Designing a minibinder for a dienelactone hydrolase family protein

A small alanine sits on one of the target's helices, and the starting binder surrounds it with much larger hydrophobic side chains. Glutamates lie along the same helix, and a neighboring stretch is rich in arginine and histidine. The target is a dienelactone hydrolase family protein from Burkholderiales, and the binder is a 70-residue minibinder that meets it with two helices. All structures and outcomes here are computed rather than measured, so read every effect on binding as a prediction.

Target sequence: MKIIIATDIHGVNQQLRALFQDFGNEVTFLSPWHGDGSPYDNEQEAVAAFQADHGMEKYQQQIANEAGNAPTILIGFSVGATALWLYTASEQCHPQSRAHLYYGSRIRDHQHRIPRCQTKVVFAEHEASFQPADIVANITHVHVECSIIAGTHHGFMNPRSPNFREELARREVKYLSSLIQ

Starting binder: QNLKDIKDPEAREAAAAEINEQIRAAFPEWMKAKQAVADTEPGSPAGRRNQREFEFVKGILFSLVALVGH

Computed backbone of the complex, before any changes:
């Protein structure tokens, strides 16, 4: 089964590839950038550039192009998770796909969208811009599971984040690996 | 106006889209100001003027970015 990992604003890096090394050759890592990583000096500039260049719409289309007409395991982080949320709610999403979305903070702006496949949304407990519990309360579709992991901050799955939680991230990756069989 | 104070999801989406339009308008001005700094000698009168303009447009742009934040 095809596997897509939609990365956060920093894009793809060696530590992230190593975290998913047991997924094999079926996995494609997507970056919001032309190359693997962000060409900008810092996160704030990268976010500005992404937003200025219709980045979310372009990232959604990039995901759709990569998935094609195939059922896909969809894994995403931050802006990648939000792009996957929008993709899964589109006509291009195969109903046999499965989505696993981590700290897609901007999902809060698209709560009325309904994924067309089984979807799991995992929020960090501590977010600077909103209360994740409010979003969890609003998303009530039976095929969409929302949860919050206590004691976590945005980026807890990212090996290069100061908020990285290695034991937790490895447990989540082990769970995701079990879906590939 | 903080997006987090908007409880209705469709209203929040529209407000975020409006701010994103302002970011799209501001980003080219920031890039132009950044290039002007790069093209001038630091510490020269032109360089100091360009640095002040860069800080001004950077302030505008990143105030908008903070409104839509993570």
């Amino acid at each position: 089964m095809k596997i897509i990992i939609a990365t956060d604003i920093h894009g793809v890096n060696q530590q992230l590839r190593a975290l998913f090394q047991d997924f094999g050759n079926e996995v494609t890592f997507l970056s919001p950038w032309h190359g693997d990583g962000s060409p900008y000096d810092n996160e704030q500039e990268a976010v500005a550039a992404f937003q200025a260049d219709h980045g979310m719409e372009k990232y959604q289309q990039q995901i759709a192009n990569e998935a094609g007409n195939a059922p896909t395991i969809l894994i995403g982080f931050s802006v990648g998770a939000t792009a996957l949320w929008l993709y899964t709610a589109s006509e291009q999403c195969h109903p046999q796909s499965r989505a696993h979305l981590y700290y897609g903070s901007r999902i809060r702006d698209h709560q009325h969208r309904i994924p067309r496949c089984q979807t799991k949304v995992v929020f960090a407990e501590h977010e600077a811009s909103f209360q994740p519990a409010d979003i969890v309360a609003n998303i009530t579709h039976v095929h969409v599971e929302c949860s919050i992991i206590a004691g976590t901050h945005h980026g807890f799955m990212n090996p290069r984040s100061p908020n990285f939680r290695e034991e937790l991230a490895r447990r989540e990756v082990k769970y995701l690996s079990s879906l590939i069989q | 106006q903080n997006l987090k104070d908007i409880k209705d999801p469709e209203a929040r989406e529209a407000a975020a889209a409006e701010i994103n339009e302002q970011i799209r308008a501001a980003f080219p001005e920031w890039m132009k100001a950044k290039q002007a700094v790069a093209d001038t000698e630091p510490g020269s009168p032109a360089g100091r003027r360009n640095q002040r303009e860069f800080e001004f447009v950077k302030g505008i742009l990143f105030s908008l970015v903070a409104l839509v934040g993570h």

That alanine is the target's A48. Each candidate makes one or more replacements in the working design, the best binder so far.

Q: The binder's F62, on helix 2, rests against the target's Q44, E45 and A48. What does F62N do?

A: The candidate is less likely to bind, by the model, so F62 stays. N62 reaches only Q44, and elsewhere the binder's V68 loses a backbone hydrogen bond to the target's R106. A small polar amide probably cannot cover this helix face as a phenyl ring does.

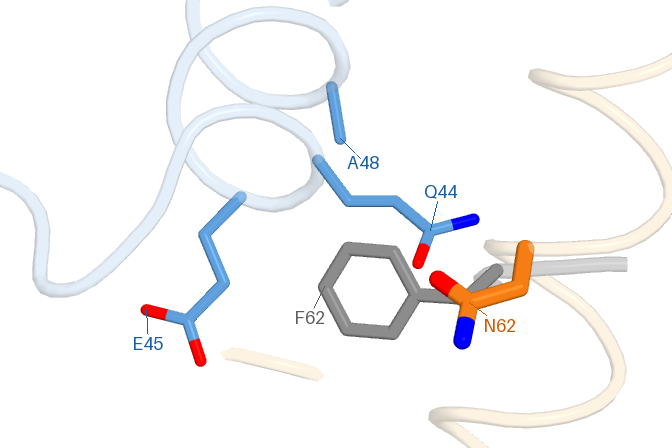
F62N beside the target's Q44, E45 and A48, with the old side chain gray, the new one orange and target residues blue. Only one of the repeated predictions is pictured each time, with dashes for its possible hydrogen bonds; some don't hold up in repeat predictions, and the text doesn't count them.

Q: K58, also on binder helix 2, has no lasting contact with the target. How does K58Q fare?

A: It is predicted to be very helpful, and this candidate becomes the working design. Q58 makes no lasting contact either, though the binder's A16 now meets the target's D109. The contacts do not explain so large a gain.

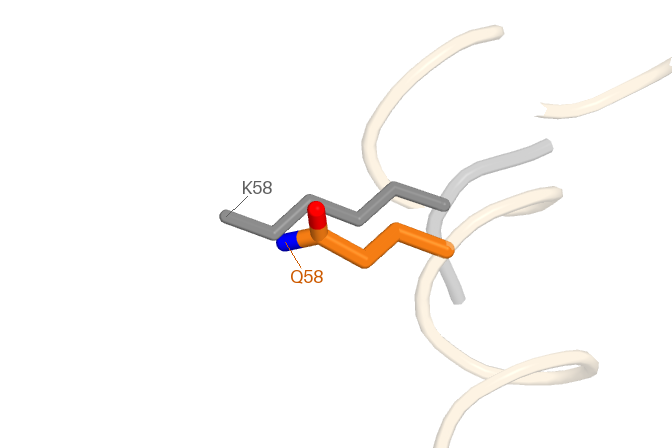
K58Q, with no target residue near enough to be drawn.

Q: The binder's V65 lies against the target's V47 and A48. What follows from V65Y?

A: By the model, binding becomes far less likely, and valine is retained. Y65 keeps V47 but loses A48, while the binder's I23 and F62 part from the target's Q51 and E45, respectively. The ring may be too bulky for this spot, shifting its neighbors.

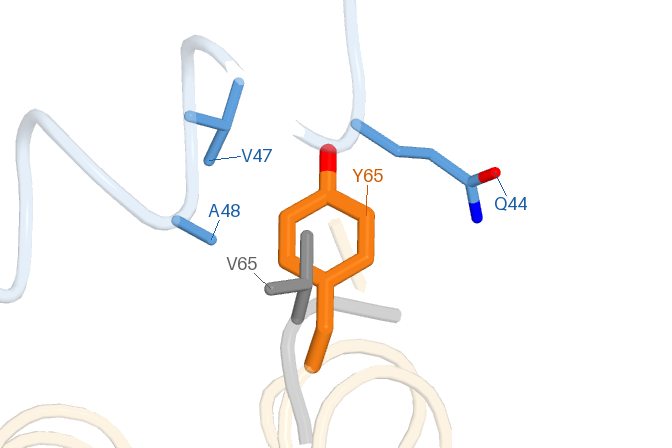
V65Y near the target's Q44, V47 and A48.

Q: The binder's L61 also touches the target's A48. What happens with L61W?

A: The replacement is predicted to be very harmful and is dropped. The binder can no longer be placed reliably on the target, so there are no new contacts to read. Plausibly, an indole does not fit among the side chains gathered around A48.

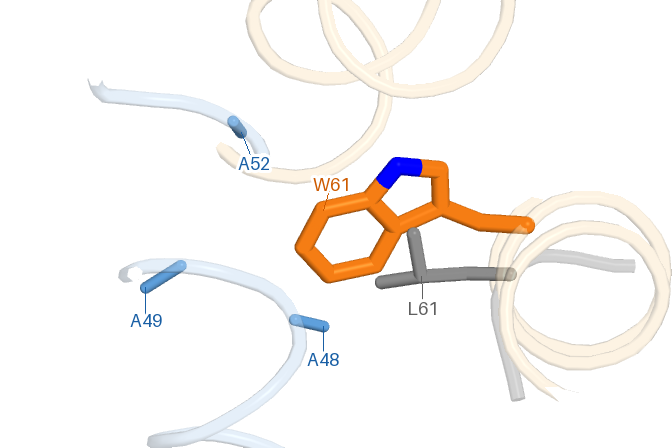
L61W with the target's A48, A49 and A52.

Q: The binder's E13 touches the target's D109, hydrogen bonds to H110 and H112, and forms a salt bridge with R113. Binder I23 meets target Q51, and binder V65 meets target V47 and A48. What do E13R, I23Y and V65A do together?

A: This candidate is much less likely to bind, by the model, and is set aside. Its position on the target is uncertain. Reversed charge near R113, added bulk at 23 and reduced packing at 65 could each contribute, but their effects cannot be separated.

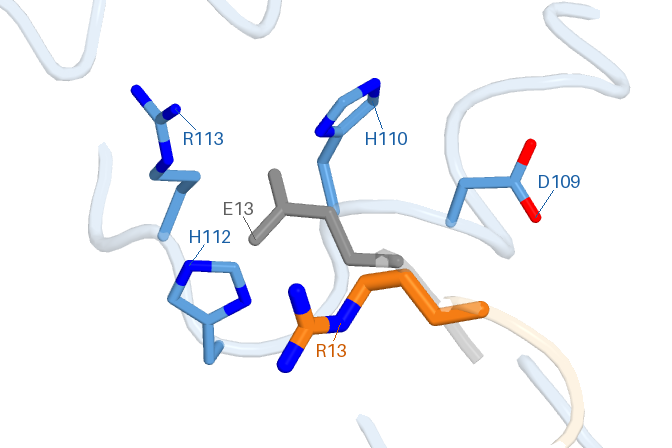
E13R among the target's D109, H110, H112 and R113.

Q: N20, on binder helix 1, only grazes the target's Q51 and R106. What comes of N20I?

A: The model makes this candidate more likely to bind, and I20 joins the working design. Isoleucine settles against Q51, although the backbone hydrogen bond from binder V68 to target R106 disappears. A hydrophobic side chain may suit the methylene groups of Q51, and isoleucine generally fits a helix better than asparagine.

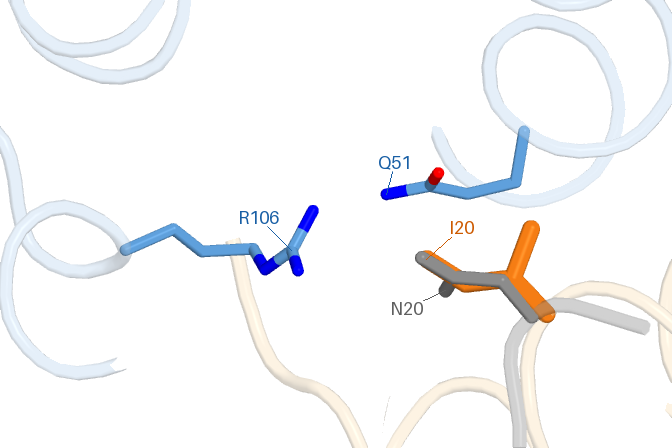
N20I next to the target's Q51 and R106.

Q: The binder's P9 brushes the target's D109 and H112, its F27 covers target A48, A49 and A52, and its F62 lies on target Q44 and E45. How does the combination of P9K, F27I and F62H turn out?

A: It is predicted to be very harmful, leaves no dependable binding arrangement, and is discarded. Alanines offer a low, nonpolar surface that a broad ring covers well, so losing F27 is a reasonable suspect. So is losing F62, given the F62N result, but no single replacement can be blamed.

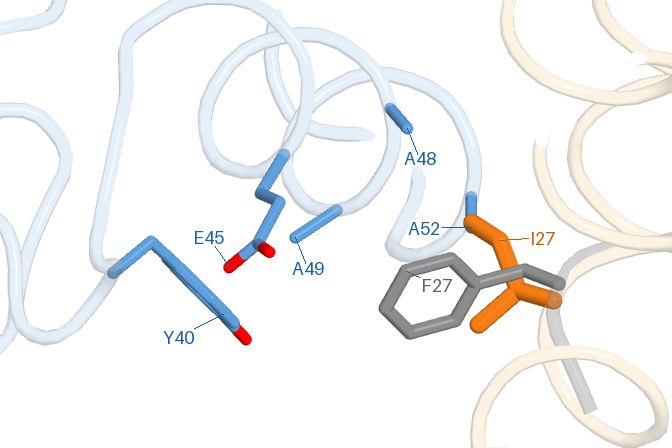
F27I, laid onto the working design's pose, with the target's Y40, E45, A48, A49 and A52.

Q: The binder's E13 still hydrogen bonds to the target's H110 and H112 and pairs with R113. What does E13K do alone?

A: Binding is less likely, by the model, so glutamate remains. K13 touches only the target's D109, and the binder's R12 loses its salt bridge to that residue. Lysine is probably a poor partner for the histidines and arginine, and it may compete with R12 for D109.

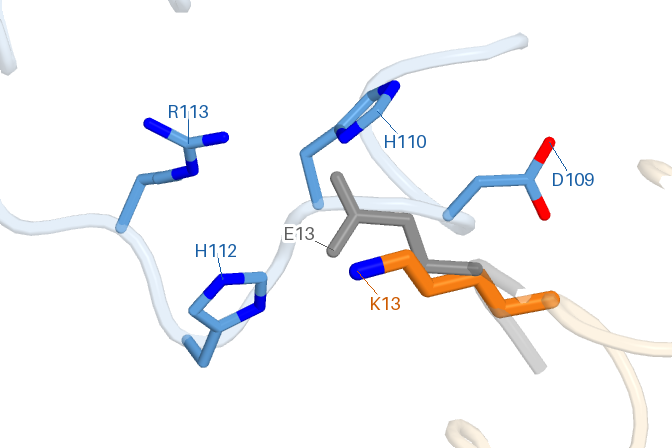
E13K alongside the target's D109, H110, H112 and R113.

Q: W30, on binder helix 1, leans on the target's E45. What is the effect of W30K?

A: The predicted effect is very harmful, and lysine is not adopted. K30 does touch E45 and forms a salt bridge with it, while the binder's R24 loses one with the target's E57. An exposed charge pair apparently does not make up for a broad aromatic surface.

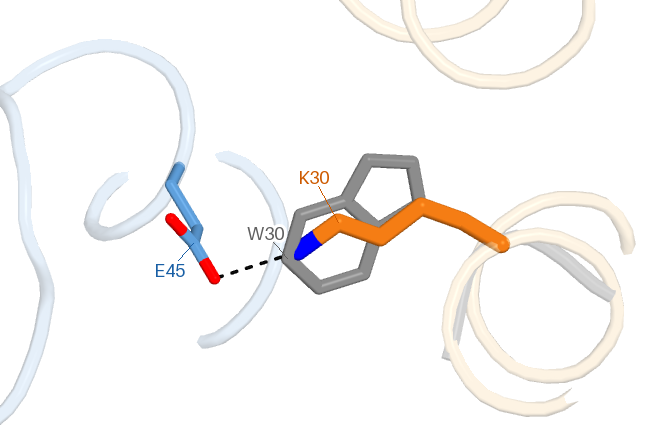
W30K beside the target's E45.

Q: The binder's A26 and L67 have no consistent target contact, while its W30 rests on the target's E45. What about A26L, W30Y and L67N together?

A: The set is predicted to be helpful, and all three carry forward. Y30 lies against E45 and adds a hydrogen bond to it, N67 just reaches the target's R108, and L26 still has no steady partner. Tyrosine's pairing of a ring with a hydroxyl is an appealing explanation, but the gain belongs to the group.

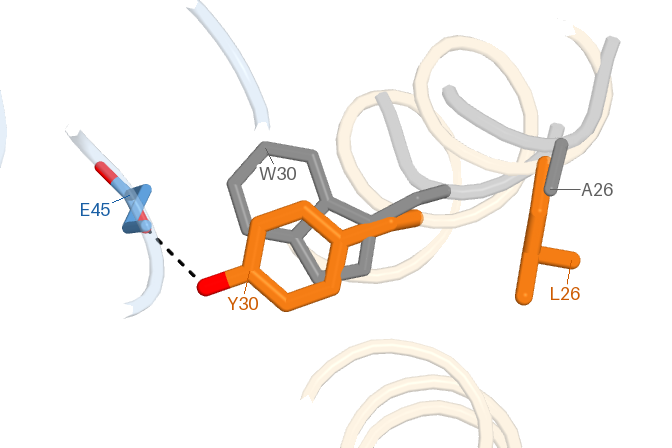
W30Y and A26L with the target's E45.

Q: The binder's V68 touches the target's R106 and makes a backbone hydrogen bond to R108. How does V68E compare?

A: It is predicted to be harmless but no real help, so V68 stays. E68 forms a salt bridge and a backbone hydrogen bond with R106, yet also sits near the target's negatively charged D109. Attraction and repulsion may roughly cancel, or this side chain may simply matter little.

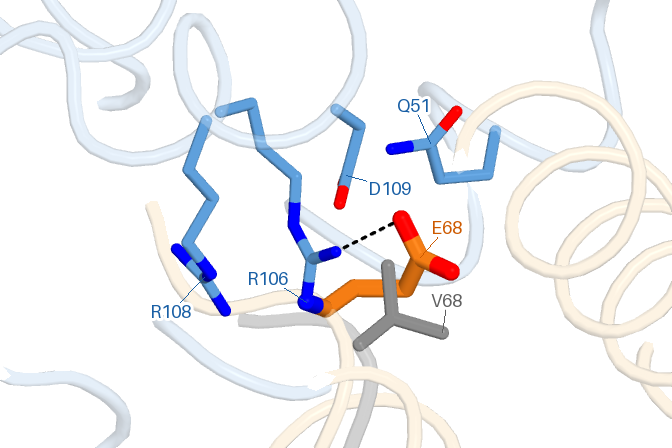
V68E near the target's Q51, R106, R108 and D109.

Q: H70, in the binder's terminal loop, hydrogen bonds to the target's E43 and lies against both E43 and H154. What does H70F change?

A: By the model, the candidate is about as likely to bind as before, and histidine is kept. F70 gives up the hydrogen bond, holds on to both neighbors and also reaches the target's V47. Added nonpolar contact seems to offset the lost polar one.

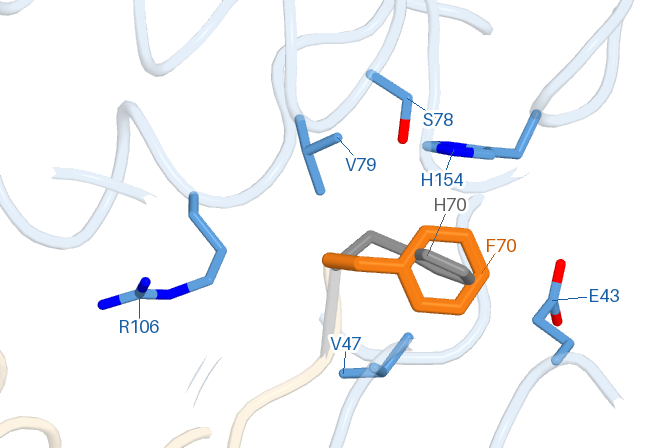
H70F with the target's E43, V47, S78, V79, R106 and H154.

Q: The binder's R12 forms a salt bridge with the target's D109 and hydrogen bonds to the backbone of R108, lying against that residue despite their like charges. Binder E13 now touches D109, and binder I23 touches target A48. Where do R12K, E13I and I23L lead?

A: They leave the binder far less likely to bind, by the model, and none is kept. K12 has no stable contact, I13 scarcely meets D109, and L23 shifts to the target's Q51. Losing the polar network around R108 and D109 is a plausible cause, though this candidate does not isolate it.

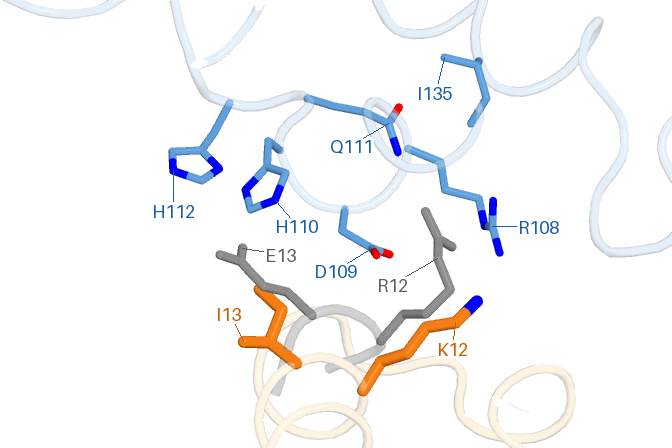
R12K and E13I facing the target's R108, D109, H110, Q111, H112 and I135.

Q: The binder's I20 sits against the target's Q51. In the present working design, what does I20N do?

A: It is predicted to be harmful, so I20 remains. N20 still contacts Q51, while binder V68 slips off target R106. The contacts explain little, but the result agrees with the earlier comparison and suggests that hydrophobic character or helix stability matters here.

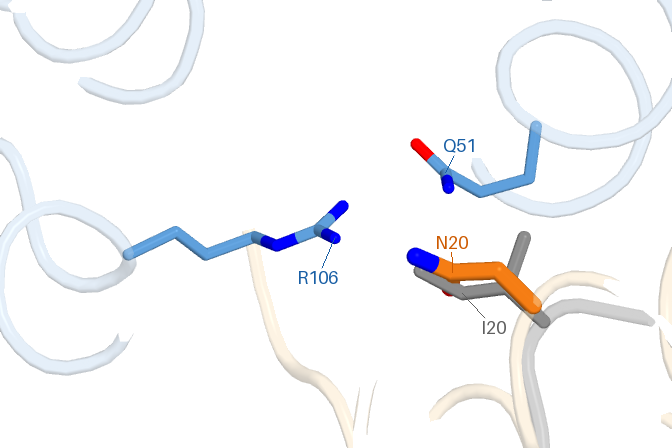
I20N by the target's Q51 and R106.

Q: The binder's V68 continues to touch the target's R106 and bond through the backbone to R108. What results from V68D?

A: The predicted chance of binding is essentially unchanged, and the working design stands. D68 has no persistent target contact, while binder E13 trades target D109 for H110 and H112. Since valine, glutamate and aspartate fare alike, position 68 probably contributes little.

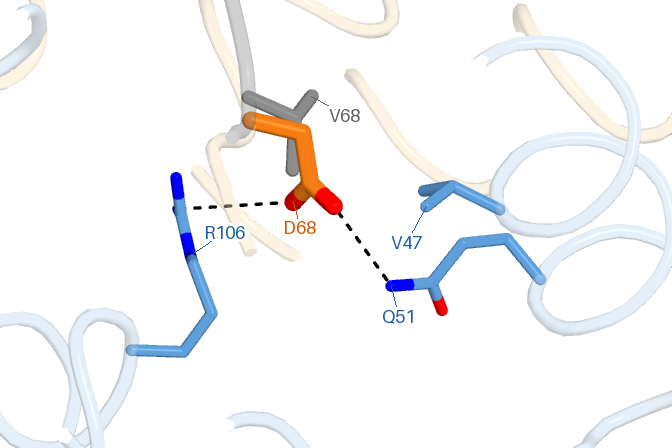
V68D with the target's V47, Q51 and R106.

Q: The binder's I23 rests on the target's A48. How does I23V do?

A: This replacement is predicted to be harmless, with no clear benefit, and I23 is retained. V23 still reaches A48, so the smaller branched side chain appears sufficient.

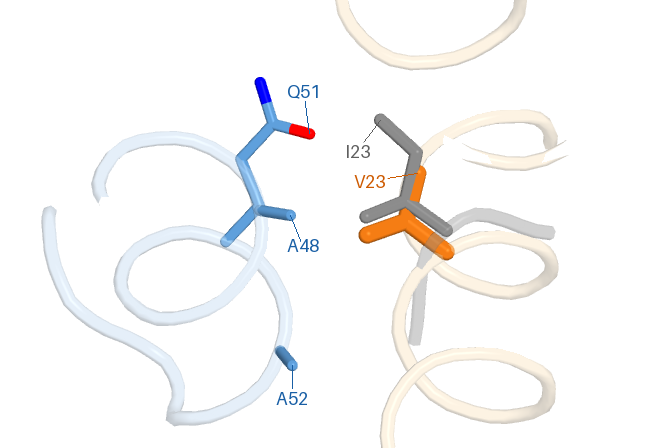
I23V beside the target's A48, Q51 and A52.

Q: The binder's Y30 lies against the target's E45 and hydrogen bonds to it. What happens with Y30D?

A: The candidate is far less likely to bind, by the model, and tyrosine stays. No trustworthy placement on the target emerges. Aspartate removes the ring and would put a negative charge beside E45, and both probably count against it.

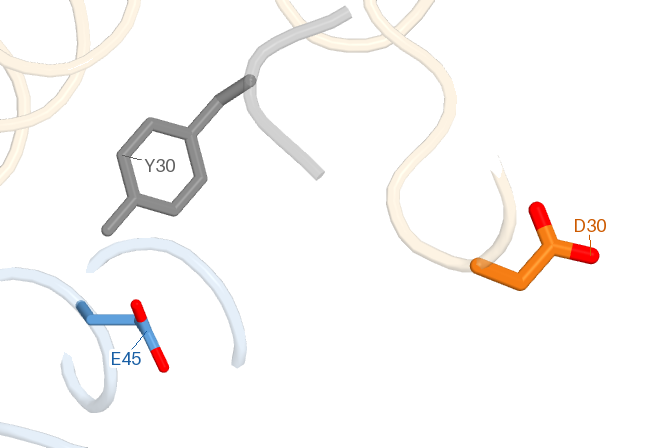
Y30D, laid onto the working design's pose, with the target's E45.

The best design overall carries N20I, A26L, W30Y, K58Q and L67N. By the model, it is far more likely to bind than the starting binder, and its interface is predicted with confidence.

Final binder: QNLKDIKDPEAREAAAAEIIEQIRALFPEYMKAKQAVADTEPGSPAGRRNQREFEFVQGILFSLVANVGH

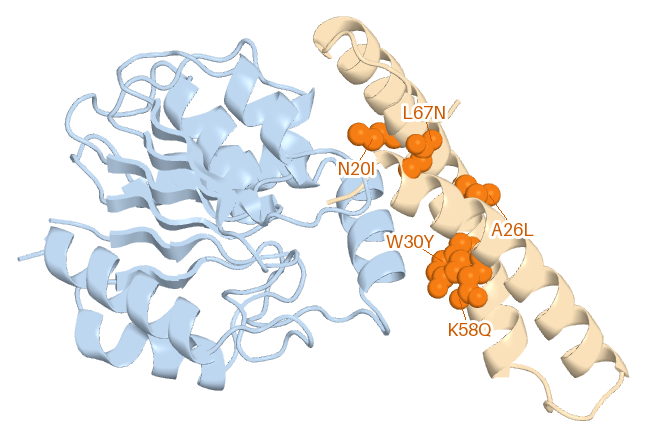
The whole final complex, with the target pale blue, the binder pale orange and side chains that differ from the start as orange spheres.

Against this target, the predictions favor a closely fitted hydrophobic cover over the helix around A48. On the binder, that means phenylalanine at 27 and 62 and moderately sized aliphatic side chains at 23, 61 and 65, although the case for F27 rests on its contacts and a combined replacement. They also favor isoleucine at binder position 20 against the target's Q51, and an aromatic ring at 30 against the target's E45. Glutamine is strongly preferred to lysine at binder position 58, for reasons the contacts do not reveal.

At the polar end of the site, the predictions favor keeping the binder's R12 and E13 opposite the target's stretch from R108 to R113. Binder positions 68 and 70 tolerate the replacements tried. The changes to avoid in the binder are large rings at 61 or 65, a small polar residue at 62, a positive charge at 13, and a charged side chain in place of the ring at 30, even one that makes a salt bridge.